# Side-chain swaps in an antibody against a Tail Collar domain protein

The target is a Tail Collar domain protein: MDPLLGDIELFAFDFAPRHWMPCEGQTLSTATYQTLFSLIGITFGGNGITTFCLPDLRNALPMQGMGMHYCIAVEGIYPSRY

The starting binder is an antibody Fv, with heavy and light variable domains: VH: QLQLQESGPGLVKPSETLTLTCTVSGGSISTDNVAWVWIRQPPGKGLEWIGHIFYLGFTLYNPSLKSRVTVSVDTSKNQFSLKLNSVAATDTALYYCARMKVEDDGPWFDIWGQGTLVTVSS VL: QSALTQPASVSGSPGQSITISCTGTSSEVMKNNILSWYQQHPGKAPELMIYKVSKRSSGVSDRFSGSKSGNTASLTISGLQAEDEADYYCSSLATGTGVVFGGGTKLTVL

The two are predicted to dock like this:
Amino acid sequence: MDPLLGDIELFAFDFAPRHWMPCEGQTLSTATYQTLFSLIGITFGGNGITTFCLPDLRNALPMQGMGMHYCIAVEGIYPSRY
Amino acid sequence: QLQLQESGPGLVKPSETLTLTCTVSGGSISTDNVAWVWIRQPPGKGLEWIGHIFYLGFTLYNPSLKSRVTVSVDTSKNQFSLKLNSVAATDTALYYCARMKVEDDGPWFDIWGQGTLVTVSS
Amino acid sequence: QSALTQPASVSGSPGQSITISCTGTSSEVMKNNILSWYQQHPGKAPELMIYKVSKRSSGVSDRFSGSKSGNTASLTISGLQAEDEADYYCSSLATGTGVVFGGGTKLTVL
């Protein structure tokens, strides 16, 4: 089952699965991730023109982290607003 | 060739709302790696970025104007628009629409409309 | 008020080379290769001349060249001609503001 684009999940393993990135505040190109950019804009940083940022959720982990990692879907089904 | 043309009133009364429309012809407004921008130039003065919109709806505005500005896009009409609320004499300017390229090491403005003069006067 | 500073005017004689400077007011302006130059003749819209510091737009004469050192970009026009008489603007990004333009430089050909 493909994720919704921009979905944030807590994973119990130490890597980001295919189509996901860890939520570590990375700066991304608006040209490369245009669809994700259209959803999250510059909520988490960036210049809003050529760059935007992912959230940094490393300090928001429940239960003292316990080896879990937040990731965001950078590819997936475009969420509809209907 | 892609062309941009501004349209709207040439005269607006103080405290009213200025609305301008830019029509894109010879190409589609629904284009990746570009944004659609409004830039103005008061008579005898320099250029000022107002704001821009990506065709999927994300906007960014000059902080000095942000409280009064809305930029919108209508992909079915191949147009984008500027709304500037509560105008004053200092909003008298030539208003340009332009295409903004947002590729690596962007932006730059490669295609401009002719400009339309808007005068704010009683 | 502009985050990009240009001289108000520059002049030169036909056949000479001139340079127009564009200086960012801090390290938060003109990052990377984000710098473009525009020529504006009286009564006309601006036209893109140079982007990415040094890349000429299509149809722009090789008499126009761009460079950057530190926080200062330069537009150089060699073999100055009467039709080069115009206003010239630089543009870049400023952190926290977005798109910024320099104040413009009037080039006079003597």
């Amino acid at each position: 089952m493909d994720p919704l684009l921009g979905d944030i999940e807590l994973f119990a393993f130490d890597f980001a699965p295919r189509h996901w990135m860890p939520c570590e505040g990375q700066t991304l190109s608006t040209a490369t991730y245009q669809t994700l950019f259209s959803l999250i804009g510059i909520t988490f940083g960036g210049n809003g023109i050529t760059t935007f940022c992912l959230p940094d959720l490393r300090n928001a982990l429940p239960m003292q982290g316990m080896g879990m990692h937040y990731c965001i879907a950078v590819e997936g089904i475009y969420p509809s607003r209907y | 060739q892609l062309q941009l043309q501004e349209s709207g009133p040439g005269l607006v009364k103080p405290s009213e709302t200025l609305t301008l429309t830019c029509t894109v012809s010879g190409g589609s407004i629904s284009t990746d790696n570009v944004a659609w921008v409004w830039i103005r130039q008061p008579p005898g003065k320099g250029l000022e970025w107002i704001g821009h919109i990506f065709y999927l709806g994300f906007t960014l505005y000059n902080p000095s104007l942000k409280s009064r500005v809305t930029v919108s896009v209508d992909t079915s009409k191949n147009q984008f628009s500027l709304k500037l609320n509560s105008v004053a004499a200092t909003d008298t300017a030539l208003y340009y629409c332009a295409r903004m390229k947002v590729e690596d090491d962007g932006p730059w403005f490669d295609i401009w409309g002719q400009g339309t003069l808007v005068t704010v006067s009683s | 008020q502009s985050a990009l500073t240009q001289p108000a005017s520059v002049s030169g004689s036909p056949g000479q080379s001139i340079t127009i400077s564009c200086t960012g007011t801090s390290s938060e302006v003109m990052k990377n290769n984000i710098l473009s130059w525009y020529q504006q003749h009286p009564g006309k819209a601006p036209e893109l001349m140079i982007y990415k510091v040094s890349k000429r737009s299509s149809g722009v004469s090789d008499r126009f060249s761009g460079s950057k050192s530190g926080n200062t970009a330069s537009l150089t026009i060699s073999g100055l001609q009467a039709e080069d008489e115009a206003d010239y603007y630089c543009s870049s990004l400023a952190t926290g503001t977005g798109v910024v333009f320099g104040g413009g430089t009037k080039l006079t050909v003597l």

The site on the target combines a helix bearing Gln34, Phe37 and Ser38 with a loop running from Gly41 to Thr50. In the starting model, the antibody's CDR-H1 loop meets Gln34, CDR-H2 spans helix and loop, and side chains from both antibody chains gather around target Ile49. Numbering is sequential along each chain and follows no antibody scheme.

All structures and outcomes here come from computation, not experiment. Each round makes one swap in the best design so far and is judged against it.

Round 1. Light p.Ile34Tyr replaces a CDR-L1 isoleucine that has no consistent contact with the target. Predicted binding is flat, so the starting design stays. The tyrosine forms a hydrogen bond to target Thr50, and the backbone of heavy Asn33 gains one to target Gln34, but these bonds bring no clear benefit here.

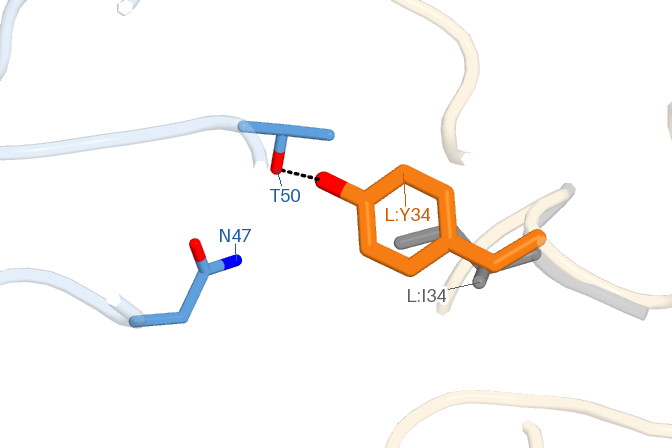
Light p.Ile34Tyr near target Asn47 and Thr50, with the old side chain gray, the new one orange and target residues blue. Each close-up shows one of several predicted models, with close polar atoms joined by dashes; a bond that most other predictions lack is treated as absent in the text.

Round 2. Heavy p.Leu60Val shortens a CDR-H2 leucine that rests against target Ile49. Should this swap be adopted, the target is expected to be held far more weakly. The variant has no reliable modelled pose. Valine is still hydrophobic, but it may lack the reach to meet Ile49.

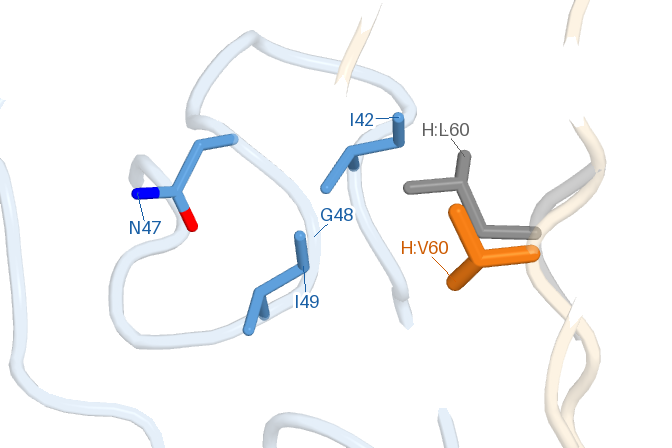
Heavy p.Leu60Val, laid onto the earlier design's pose, with target Ile42, Asn47, Gly48 and Ile49.

Round 3. Light p.Glu28Lys reverses the charge of a CDR-L1 residue that makes no lasting target contact. When it comes to predicted binding, things stay where they were, and the glutamate remains. Lysine finds no partner either, while heavy Asp32 stops packing against target Gln34. The charge probably sits too far from the target to matter much.

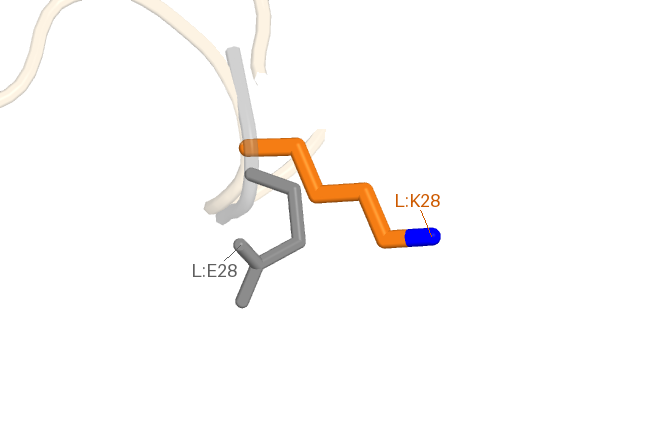
Light p.Glu28Lys, with no target residue close enough to be drawn.

Round 4. Heavy p.Asn33Leu removes a CDR-H1 asparagine that hydrogen-bonds to target Gln34. The variant's predicted grip is looser than before. Its placement is too uncertain to read contacts from, though a bulky, nonpolar side chain plausibly fits poorly beside the glutamine's polar amide.

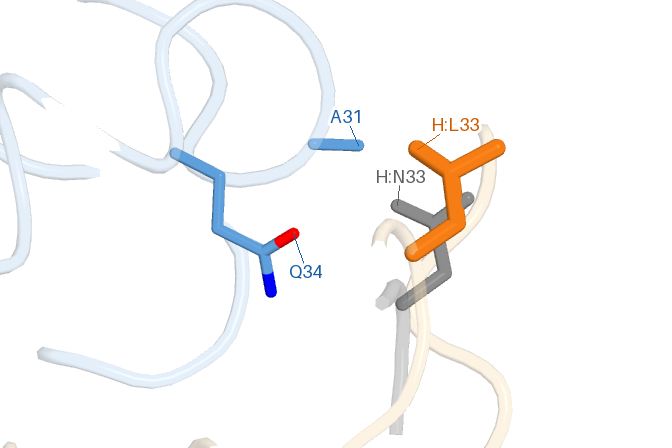
Heavy p.Asn33Leu beside target Ala31 and Gln34.

Round 5. Heavy p.Leu56Gln puts an amide where a CDR-H2 leucine leans on target Ser38. Computed binding is down against the best design so far. Glutamine still touches Ser38, and the heavy Asn33 backbone gains a hydrogen bond to target Gln34, so the contacts do not explain the drop.

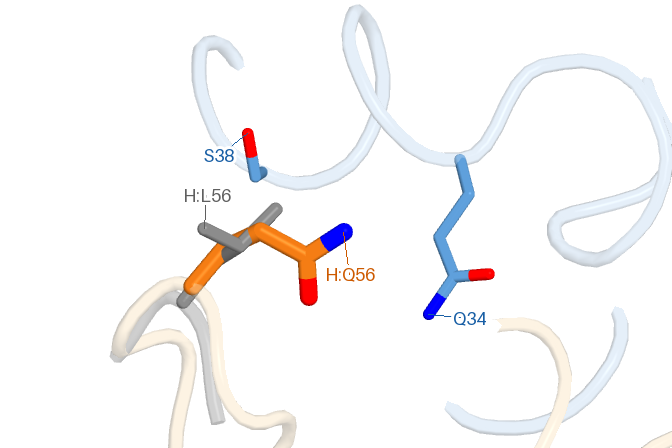
Heavy p.Leu56Gln with target Gln34 and Ser38.

Round 6. Heavy p.Phe54Thr takes away a CDR-H2 ring that lies against target Phe37 and Ile49. With threonine there, the target is predicted to be held more weakly. No dependable pose emerges, but a small, partly polar side chain seems unlikely to bridge two hydrophobic residues as the ring does.

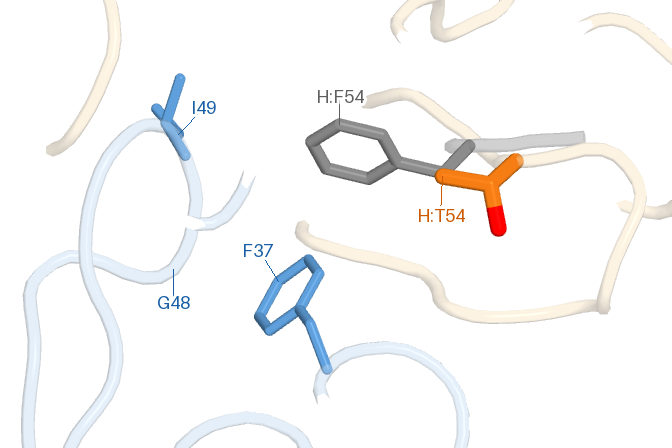
Heavy p.Phe54Thr with target Phe37, Gly48 and Ile49.

Round 7. Heavy p.Phe58Leu changes another CDR-H2 ring, this one covering target Phe37, Gly41, Ile42 and Gly48. Here, modelled binding gets worse, and the variant cannot be placed with confidence. Glycines leave the backbone exposed, and a flat ring probably covers that surface better than a branched leucine can.

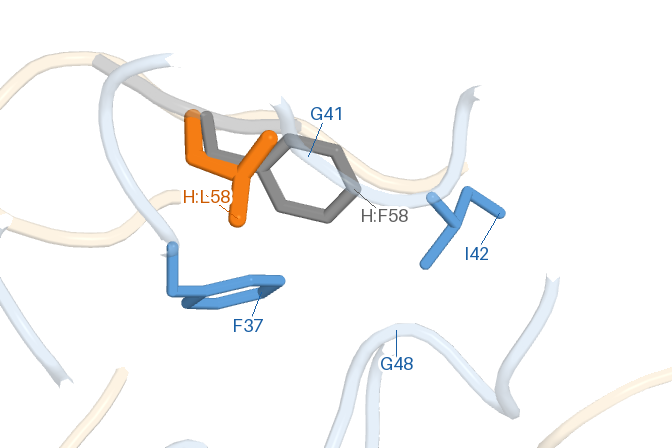
Heavy p.Phe58Leu, laid onto the earlier design's pose, with target Phe37, Gly41, Ile42 and Gly48.

Round 8. Heavy p.Leu56Ile exchanges the leucine on target Ser38 for its isomer. This variant's computed grip is looser, and its pose is unsettled. Since glutamine and isoleucine both fall short, leucine's particular shape may matter as well as its hydrophobicity.

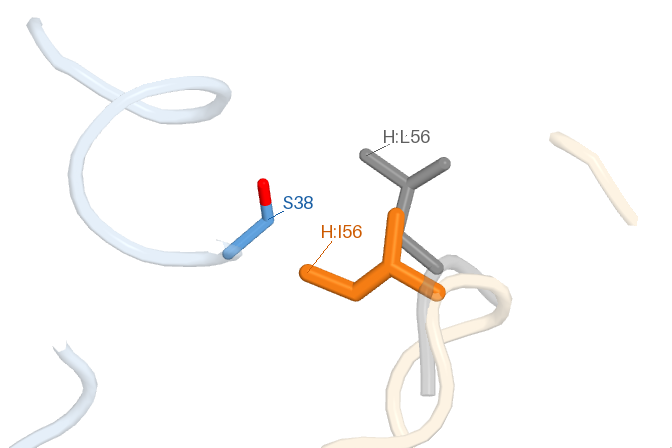
Heavy p.Leu56Ile next to target Ser38.

Round 9. Heavy p.Leu60Asn trades the leucine against target Ile49 for a polar side chain of similar outline. Predicted binding is sharply down. There is no trustworthy pose to inspect, but pressing an amide against a hydrocarbon would likely cost hydrogen bonds to water without replacing them.

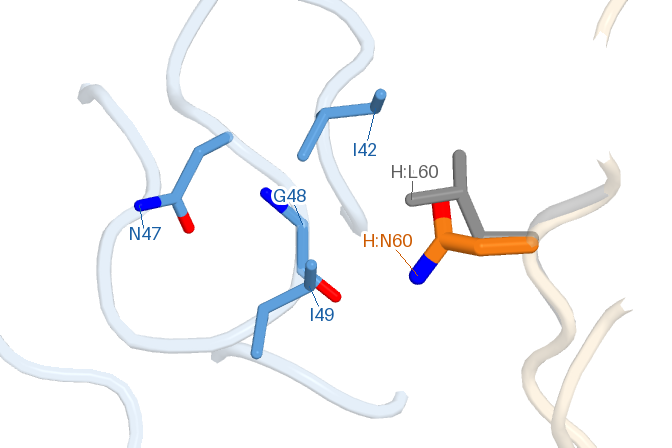
Heavy p.Leu60Asn, laid onto the earlier design's pose, near target Ile42, Asn47, Gly48 and Ile49.

Round 10. Heavy p.Leu60His offers target Ile49 an imidazole ring in place of the same leucine. Should it be adopted, the target is expected to be held much more weakly. Again the pose is uncertain. Taken with valine and asparagine, this suggests that the position needs both leucine's shape and its nonpolar surface. The starting design is still the best design so far.

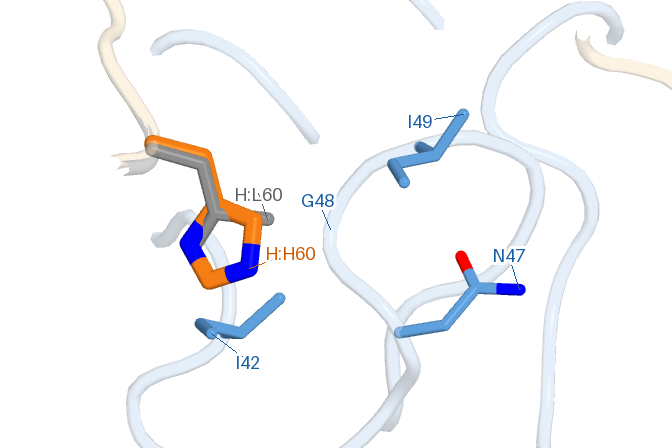
Heavy p.Leu60His, laid onto the earlier design's pose, beside target Ile42, Asn47, Gly48 and Ile49.

Round 11. Heavy p.Gly106Ala adds a methyl group to a CDR-H3 glycine that just grazes target Thr50. Now predicted binding gets better, and the swap is carried forward. Alanine also only grazes Thr50, but neighboring heavy Pro107 now packs against that threonine. Alanine allows fewer backbone conformations than glycine, so it may steady the loop. The backbone bond from heavy Asn33 to target Gln34 appears too, though it has appeared before without a gain.

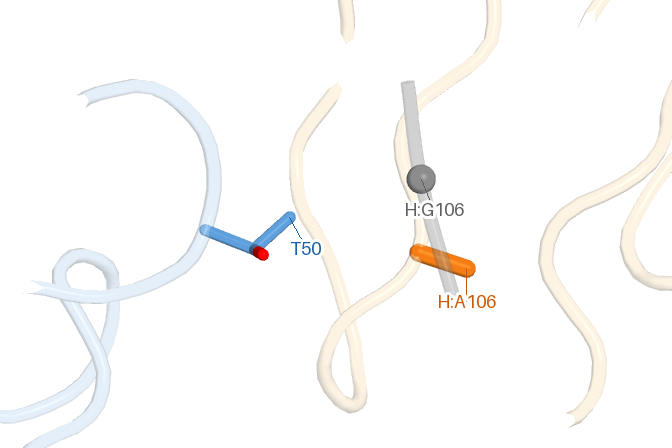
Heavy p.Gly106Ala near target Thr50.

Round 12. Light p.Leu93Ile moves the branch point of a CDR-L3 side chain that sits against target Ile49. The variant's modelled grip is tighter than before, making it the best design so far. Isoleucine touches the same residue, so the contacts offer no explanation. A snugger fit between the two nonpolar surfaces is one possibility.

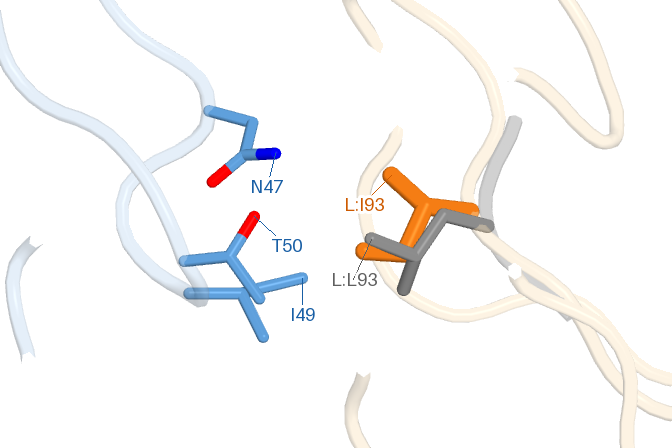
Light p.Leu93Ile with target Asn47, Ile49 and Thr50.

Round 13. Heavy p.His52Tyr enlarges a CDR-H2 histidine that, at this stage, touches target Ile49 and hydrogen-bonds to the backbone of target Gly48. Computed binding is far down, so histidine stays. Tyrosine keeps the hydrogen bond but loses Ile49. Heavy Phe54 shifts from target Phe37 and Ile49 to Gln34 and Ser38, and heavy Asp32 loses its packing against Gln34. The larger ring seems to crowd the hydrophobic cluster out of shape.

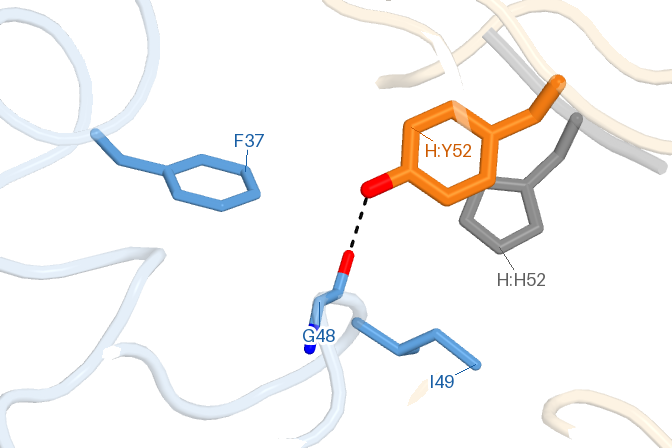
Heavy p.His52Tyr with target Phe37, Gly48 and Ile49.

Round 14. Light p.Ile34Tyr returns, now alongside heavy Ala106 and light Ile93, with the old isoleucine still lacking a stable target contact. With this swap, the target is predicted to be held more tightly, and it is carried forward. The tyrosine again hydrogen-bonds to target Thr50, and light Thr95 now meets target Asn47. Meanwhile, heavy His52 loses its bond to target Gly48, and heavy Phe54 leaves target Ile49. The same swap is neutral in round 1, so one or both of the intervening changes may position the light chain to benefit from it.

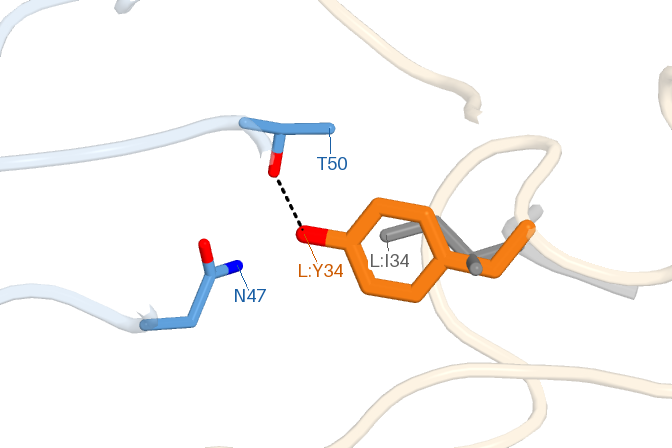
Light p.Ile34Tyr beside target Asn47 and Thr50.

Round 15. Heavy p.Asn33Gly strips the side chain from a residue that now touches target Ala31 and bonds through its backbone to target Gln34. Predicted binding stays where it was, and the asparagine is retained. Glycine gives up Ala31 but keeps the backbone bond. The side chain looks dispensable here, which suggests that leucine's trouble in round 4 comes from what it adds.

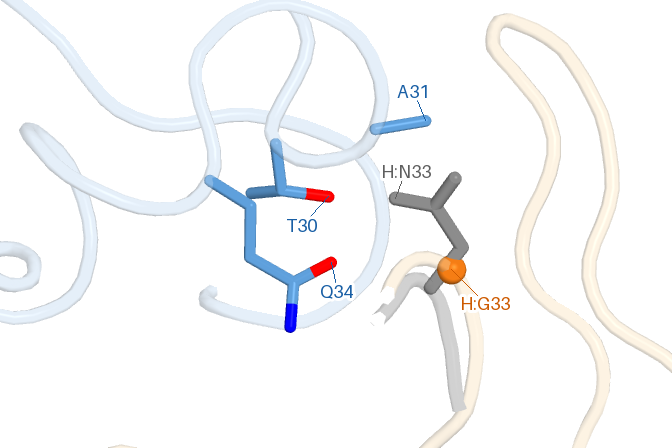
Heavy p.Asn33Gly with target Thr30, Ala31 and Gln34.

Round 16. Heavy p.Glu103Thr removes the charge from a CDR-H3 residue that only brushes target Ala31 and Thr50. The variant's computed grip is no tighter or looser, so the swap is set aside. Threonine brushes the same pair, and such marginal contact probably asks little of either side chain.

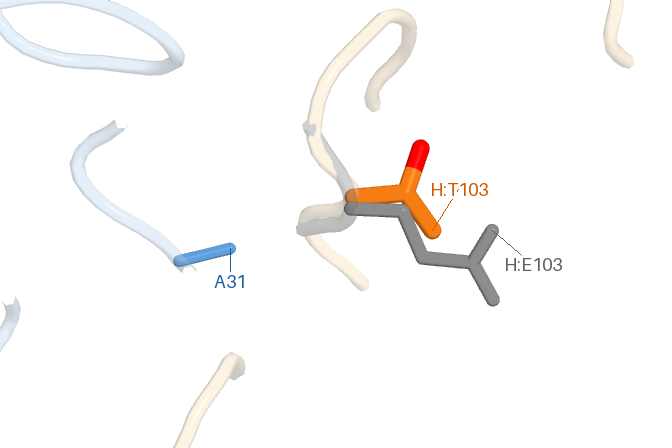
Heavy p.Glu103Thr near target Ala31.

Round 17. Heavy p.Asp32His replaces a CDR-H1 aspartate that both packs against and hydrogen-bonds to target Gln34. Predicted binding is flat, and aspartate stays. Histidine loses the packing but keeps a hydrogen bond, which may be enough at this position.

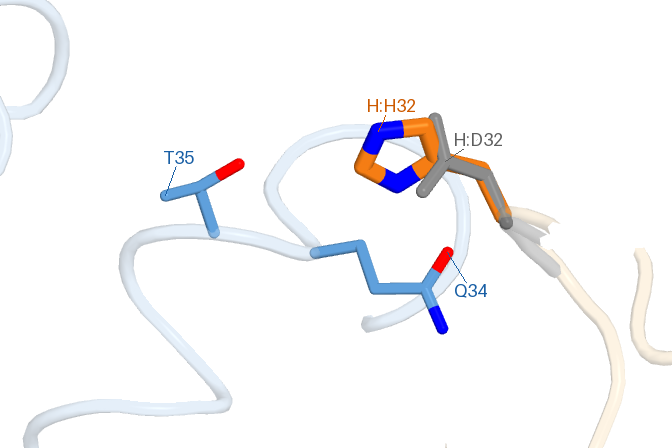
Heavy p.Asp32His with target Gln34 and Thr35.

The best design overall comes from round 14 and carries heavy p.Gly106Ala with light p.Ile34Tyr/p.Leu93Ile: VH: QLQLQESGPGLVKPSETLTLTCTVSGGSISTDNVAWVWIRQPPGKGLEWIGHIFYLGFTLYNPSLKSRVTVSVDTSKNQFSLKLNSVAATDTALYYCARMKVEDDAPWFDIWGQGTLVTVSS VL: QSALTQPASVSGSPGQSITISCTGTSSEVMKNNYLSWYQQHPGKAPELMIYKVSKRSSGVSDRFSGSKSGNTASLTISGLQAEDEADYYCSSIATGTGVVFGGGTKLTVL

It is predicted to bind far better than the start, although confidence in its modelled interface is only moderate.

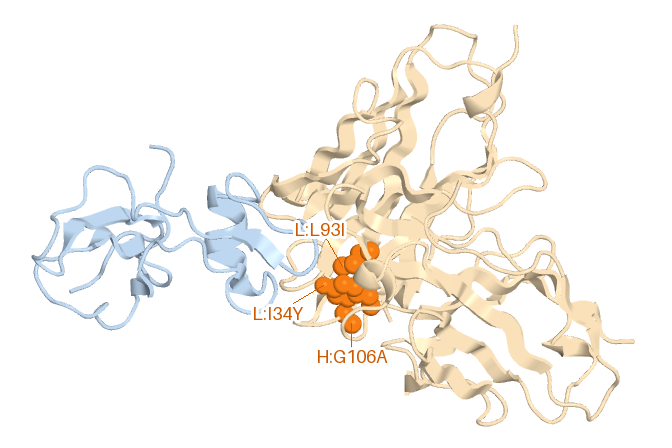
The whole final complex, with the target pale blue, the binder pale orange and side chains that differ from the start as orange spheres.

For this target, the predictions favor a closely fitted, mostly hydrophobic pocket around its Ile49, built from heavy His52, Leu60, Met100 and Pro107 with light Ile93. Beside it, they favor aromatic rings at heavy 54 and 58 against target Phe37, and leucine at heavy 56 against target Ser38. Shape matters even between isomers: isoleucine is preferred at light 93, and leucine at heavy 56.

Around the rim, they favor alanine at heavy 106 and, in the final combination, a tyrosine at light 34 that hydrogen-bonds to target Thr50. Heavy 32 and 33 supply hydrogen bonds to target Gln34, with some freedom of side chain. The final model also has heavy Asp104 bonding to target Ser29 and Thr32, though no swap tests it. The predictions argue against a bulky nonpolar residue at heavy 33, against losing either CDR-H2 phenylalanine, and most strongly against enlarging heavy His52 to tyrosine or making heavy Leu60 shorter or polar.